# A nanobody against a FeoA-like domain

The site on this ferrous iron transporter FeoA-like domain-containing protein, from a Planctomycetota bacterium, poses a mixed chemical problem. Leucine, valine and proline lie among arginines and glutamates, so a binder must cover nonpolar surface without leaving buried charges unpaired.

Target sequence: MCTLATPARDLIVVGSPSGLRLNLNSVPVTSLPSIPPGGRGRLLSLGGERSFRRRLMELGLLPGTEFRLVRLVRVGGMVEVEVRGCHISLRKSEAEQIEVEAIAP

Starting nanobody: EVQLVESGGGLVQTGGSLRLSCTASGSISRFYLMGWYRQVPGTQYELVAGIISDGSTRYEDSVKGRFTISRDNAKNTLYLQMNSLKPEDTGMYYCAGTDLSDGEKSWGQGTQVTVSS

Predicted structure:
Amino acid sequence: MCTLATPARDLIVVGSPSGLRLNLNSVPVTSLPSIPPGGRGRLLSLGGERSFRRRLMELGLLPGTEFRLVRLVRVGGMVEVEVRGCHISLRKSEAEQIEVEAIAP
Amino acid sequence: EVQLVESGGGLVQTGGSLRLSCTASGSISRFYLMGWYRQVPGTQYELVAGIISDGSTRYEDSVKGRFTISRDNAKNTLYLQMNSLKPEDTGMYYCAGTDLSDGEKSWGQGTQVTVSS
């Protein structure tokens, strides 16, 4: 089952500092939307509230999970990733809280 | 919930050294990523150094060769050895860990590092 729907909800981000930004010159850890389209990454932290993290885990997005960034949809602010052959769409605001590292193809 | 308590911050002159410690109220082997973050202007946080559950390390490029992260699982403690400190290293340093099983991120309260010229 590859198409799990993420409910359209207003997710309030609490508990993390506002926005995790990375110095792109040297840091291997970045936010999910910073992976270029077609690039691969590995999830390091999920961010957000417990309900958001639970839904990510139900979609197969766990600490250590490898993924491929499929595309960034600028209109509507969506990020599409592929995990184990399934495409998952996240709001960009939600995805910005997810820490990842780029990995080689 | 695991509590993290940092110590070892302080005032030091350029070229000096500090060792930060982060003691957890429970086993640190529960974390997938455990590391040190520092706050930069604009309420942003940068990962300075991190350790993955498999023992591999990550470093911000500006600290490579000067900072060393390590852990002692028996003492549930994470360390950051900071050598050759520069004024640019000044900031509030936070210990944080991401739980392996549920993705929950735990944060310490921070310790101030101030490097004077």

All complexes here are computed, and all binding outcomes are predictions from them, not measurements. Numbering runs sequentially along each chain, not by an antibody scheme, and every mutation is in the binder.

At the start, binder Y32 and L33 cover target L44, and binder L47 meets target V29. Binder Y37 and K105 engage target E99. Each variant is made from the best design so far, the parent sequence.

## The three binding loops

Variant 1 carries R58S, and its predicted hold on the target is far looser. In CDR2, R58 forms a salt bridge with target E101, despite lying near the positive target R42. Serine is short and neutral, and the variant cannot be placed reliably, plausibly because nothing replaces that bridge.

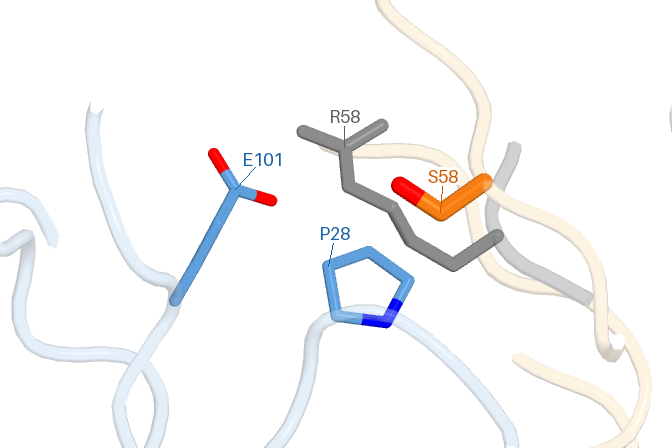
R58S near target P28 and E101, with the old side chain gray, the new one orange and target residues blue. These views use one predicted model apiece and draw its polar contacts as dashes; some don't hold up in repeat predictions, and the text doesn't count them.

Variant 2, Y32F with L100R: a better binder by prediction, and the new parent sequence. In CDR1, F32 sheds a hydroxyl but still covers target L44, P63 and G64, a nonpolar patch suited to a plain ring. In CDR3, R100 only grazes target P63, as leucine does. Binder I52 gains contact with target L44, and binder D102 with target M57. Neither mutation can be credited alone.

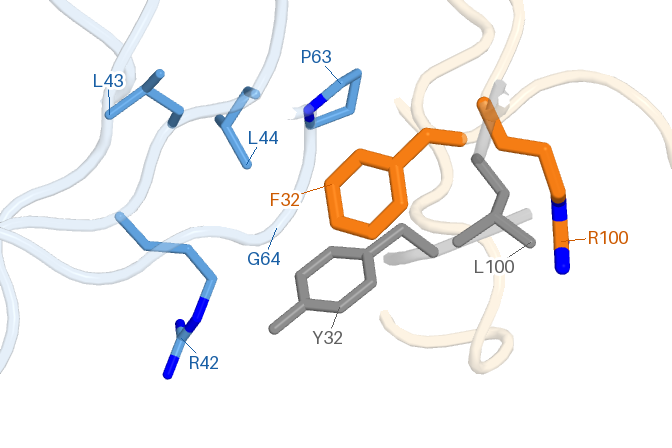
Y32F and L100R, with target L44, P63 and G64.

In variant 3, T57P is expected to raise affinity, and it carries forward. Neither threonine nor proline makes lasting target contact at this CDR2 position, but the binder shifts on the target. Proline may help by restricting the loop's backbone, though direct contacts do not explain the gain.

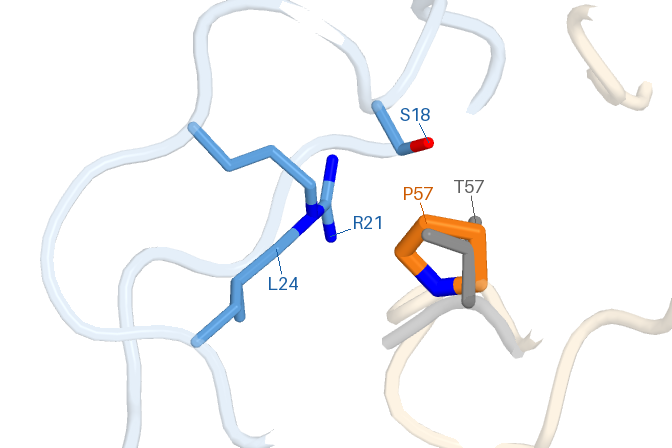
T57P, with the old binder overlaid on the new pose, alongside target S18, R21 and L24.

## Around CDR2

Against the parent sequence, variant 4, I52L with R58S, likely loses heavily on binding. In the parent, I52 brushes target L44, while R58 rests against target V29 and pairs with target E101. No dependable complex emerges. Losing the arginine is a plausible cause, given variant 1, but L52 may contribute.

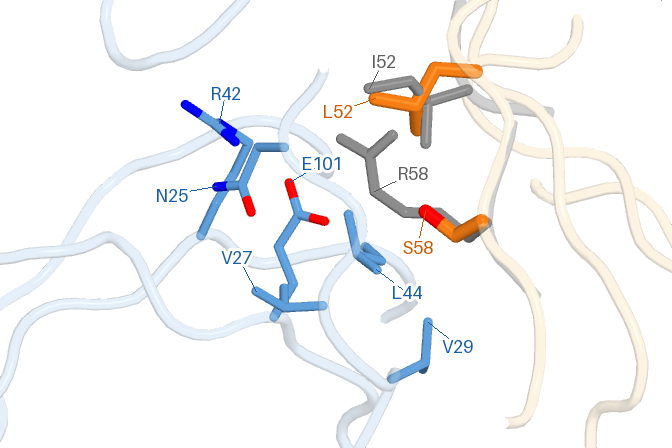
I52L and R58S overlaid on the parent pose, with target V29, R42, L44 and E101.

Variant 5 carries L33Y and R58W, and its modeled hold is far looser. Tyrosine enlarges a CDR1 residue that lightly touches target L44 and E99, and tryptophan cannot replace the charge that R58 offers target E101. The binder's placement is uncertain, and the effects of bulk and charge cannot be separated.

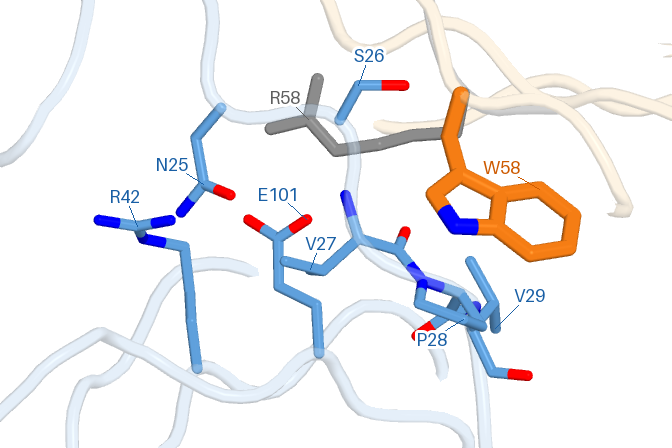
R58W overlaid on the parent pose, near target V27, V29, R42 and E101.

Variant 6, D54R with S56T: a much worse binder in the prediction. These CDR2 mutations reverse a charge and add a branched side chain. Neither position holds a target contact before or after, so contacts leave the loss unexplained.

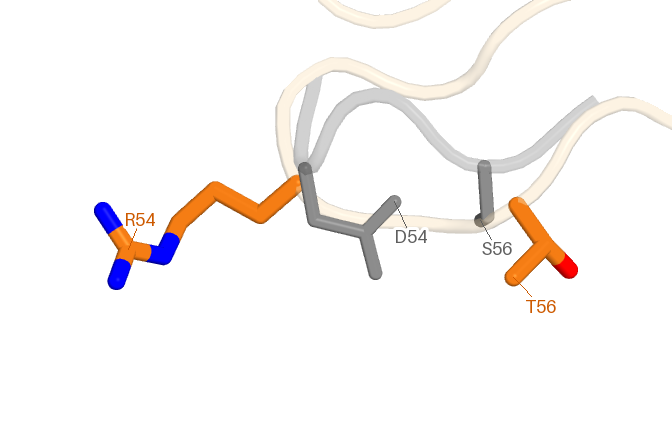
D54R and S56T, with the old binder overlaid on the new pose and no target residue close enough to draw.

In variant 7, S56R with R58S is expected to raise affinity, and both enter the parent sequence. Where S56 has no steady partner, R56 lies against target V27 and takes over the salt bridge to target E101, still near target R42. S58 gives up that bridge and target V29, instead touching target V27 and hydrogen bonding to its backbone.

The binder shifts, adding a backbone-to-backbone hydrogen bond from its P57 to target V27. Binder I52 also reaches V27, and binder L33 settles against target L44. The contrast with variants 1 and 4 suggests that R58 can go once another arginine serves target E101.

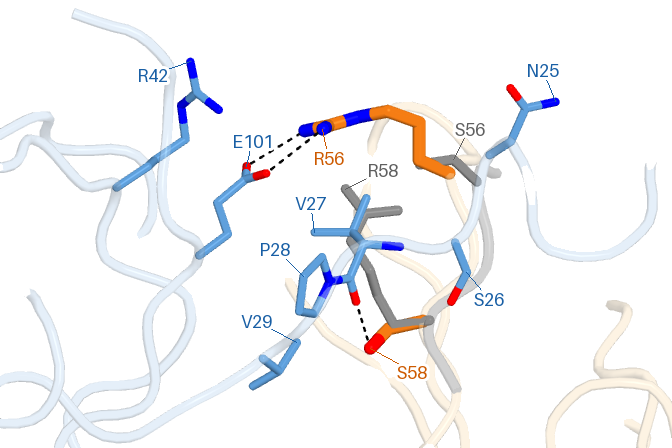
S56R and R58S, with target V27, V29, R42 and E101.

Against this parent sequence, variant 8, I52L, likely loses on binding. I52 touches both target V27 and L44, whereas leucine keeps only L44, and binder L33 loses its own contact there. The two side chains are isomers, so the position of the branch probably matters.

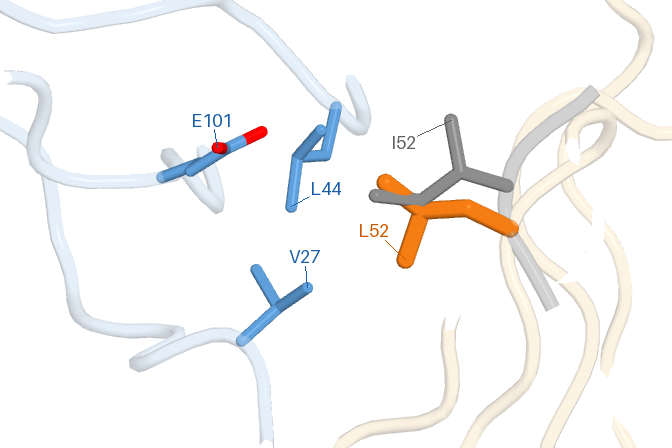
I52L, with target V27, L44 and E101.

## CDR3 and the neighboring loops

Variant 9 carries R56K and R100G, and its computed hold is far looser. K56 keeps the bridge to target E101 but leaves target V27, while G100 still skims target P63. Binder S58 gains a hydrogen bond to the target V29 backbone, but binder I52 loses target V27 and binder Y59 loses a backbone hydrogen bond with target S26. Charge alone may be insufficient at position 56, although glycine could also loosen CDR3.

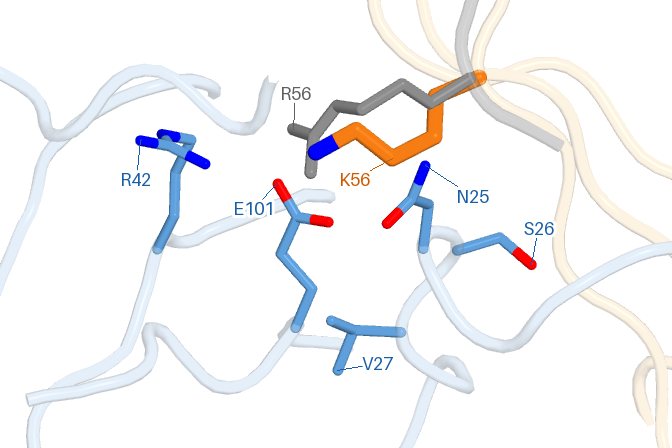
R56K, with target V27, R42 and E101.

Variant 10, T98H with G103D: a far worse binder by prediction. In the parent's CDR3, T98 sits against target S45 and G103 makes a backbone hydrogen bond with target R53, in a helix. The variant has no trustworthy placement. Either larger side chain might crowd this close approach.

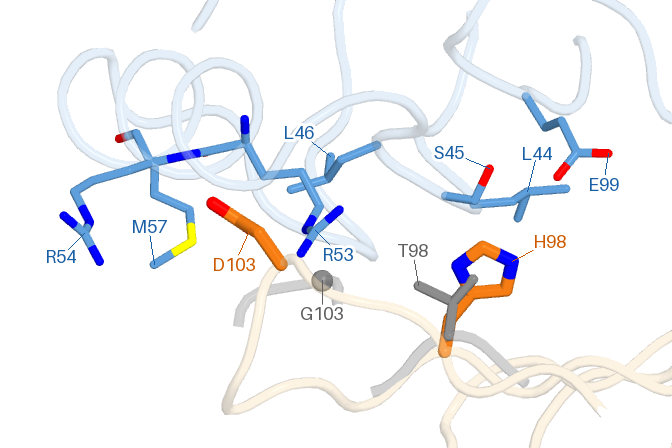
T98H and G103D overlaid on the parent pose, with target S45, R53 and M57.

In variant 11, D99Q is expected to lower affinity sharply. Both residues make only glancing contact with target P63, but the bond between binder Y59 and target S26 disappears. Aspartate may help shape CDR3, since local contacts do not account for so large a loss.

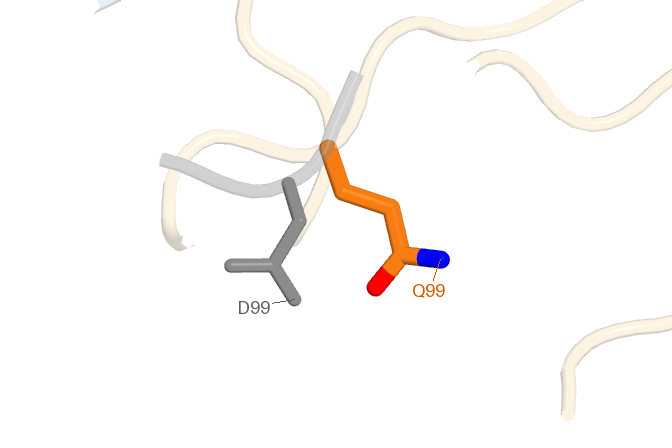
D99Q, with no target residue near enough to show.

Against the parent sequence, variant 12, P57Y with G103V, likely loses by a wide margin. Both original residues make backbone hydrogen bonds, P57 with target V27 and G103 with target R53. No reliable complex is found. Proline and glycine have unusual backbone preferences, so either replacement could distort its loop.

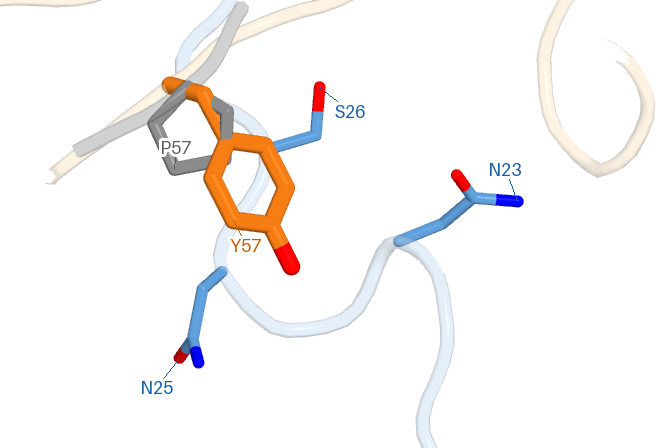
P57Y overlaid on the parent pose, near target N23, N25 and S26.

Variant 13 carries R56L alone, and its predicted hold is far looser. Leucine could in principle cover target V27 as arginine does, but it cannot pair with target E101. The binder finds no convincing position, consistent with a need for that salt bridge.

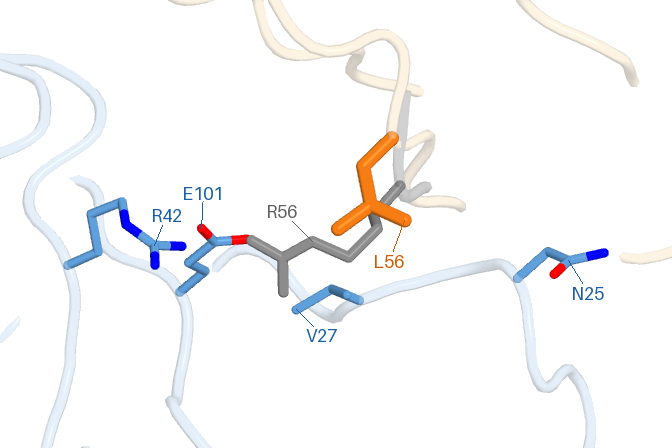
R56L, with target V27, R42 and E101.

## The nonpolar patch and the interface edges

Variant 14, F32L with T98L: a much worse binder in the model. It removes the ring over target L44, P63 and G64, and puts a larger, nonpolar residue where threonine meets target S45. The new contacts cannot be read with confidence, and either mutation could be responsible.

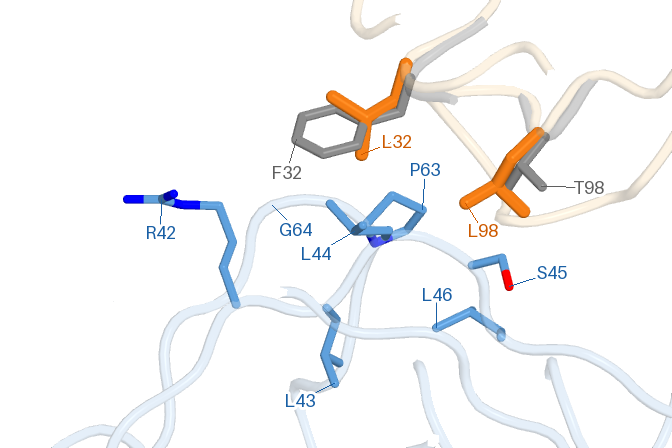
F32L and T98L overlaid on the parent pose, with target L44, S45, P63 and G64.

In variant 15, D102E is expected to lower affinity greatly. D102 rests against target M57, while the longer glutamate only brushes target M57 and R53. Binder T98 and K105 gain hydrogen bonds to target S45, and binder E104 meets target R53. These additions apparently cannot compensate for a poorer fit at the helix.

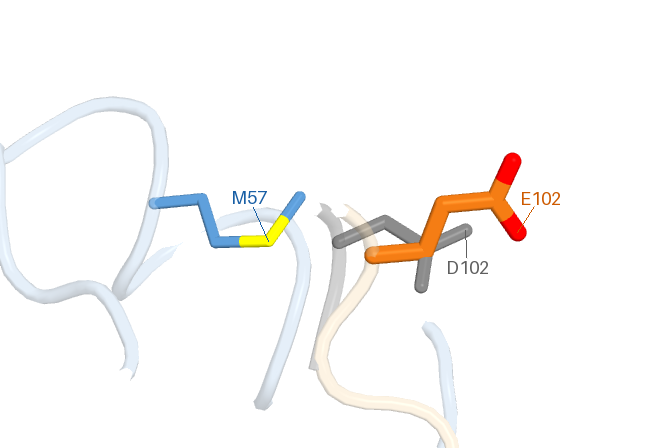
D102E beside target M57.

Against the parent sequence, variant 16, P57Q, likely loses on binding. Glutamine keeps the backbone hydrogen bond with target V27, so that contact does not explain the result. As in variant 3, proline's rigidity may be what helps.

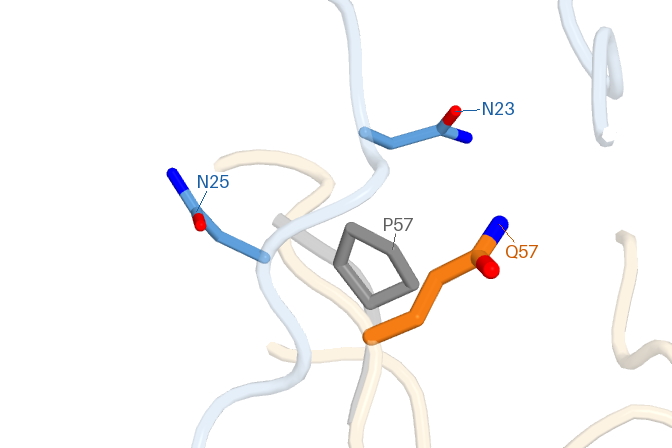
P57Q near target N23 and N25.

Variant 17 carries F32L and P57I, and its computed hold is looser. L32 retains target L44 and P63 but misses G64, while the I57 backbone bonds to target N25 as well as V27. Binder I52 trades target V27 for E101, and binder Y59 loses target S26. Binder S58 gains a bond to the target V29 backbone, and binder E104 touches target R53. Losing the ring, the proline or both seems to outweigh the gains.

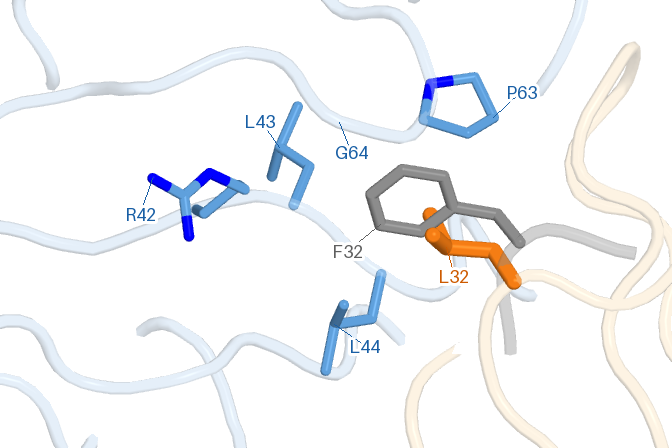
F32L, with target L44, P63 and G64.

Variant 18, R56H with R100N: a far worse binder by prediction. Histidine is shorter than arginine and mostly neutral, so it is unlikely to serve both target V27 and E101. R100 only grazes target P63, which points toward position 56, but the mutations are not separated and the complex is uncertain.

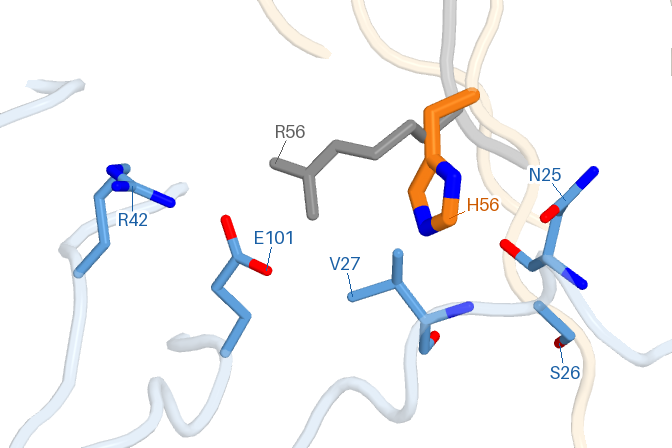
R56H overlaid on the parent pose, with target V27, R42 and E101.

## The whole interface

The best design is variant 7, which carries Y32F, S56R, T57P, R58S and L100R. Its interface is modeled with confidence, and it is predicted to bind far better than the starting nanobody.

Final sequence: EVQLVESGGGLVQTGGSLRLSCTASGSISRFFLMGWYRQVPGTQYELVAGIISDGRPSYEDSVKGRFTISRDNAKNTLYLQMNSLKPEDTGMYYCAGTDRSDGEKSWGQGTQVTVSS

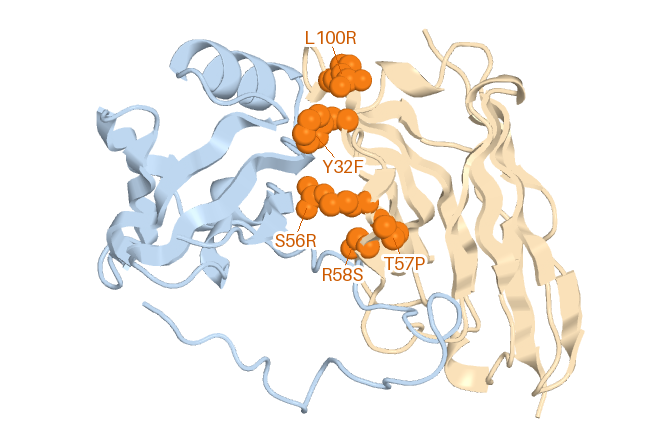
The final complex, with the target pale blue, the binder pale orange and side chains that differ from the start as orange spheres.

The predictions favor a CDR2 arginine that reaches target E101, best placed at binder position 56 alongside a small, polar S58. They also favor a β-branched I52 spanning target V27 and L44, and a rigid P57 whose backbone pairs with target V27. In CDR1, an aromatic F32 over target L44, P63 and G64 appears preferable, although that position, like 100, is never mutated alone.

The favored CDR3 keeps T98 against target S45, G103 beside target R53, and short aspartates at 99 and 102. Binder Y37 and K105 hold target E99, and binder L47 covers target V29, but all three remain untested. The predictions argue against leaving target E101 unpaired, giving up contact with target V27, or replacing the binder's P57. Even conservative swaps such as I52L and D102E cost predicted affinity here.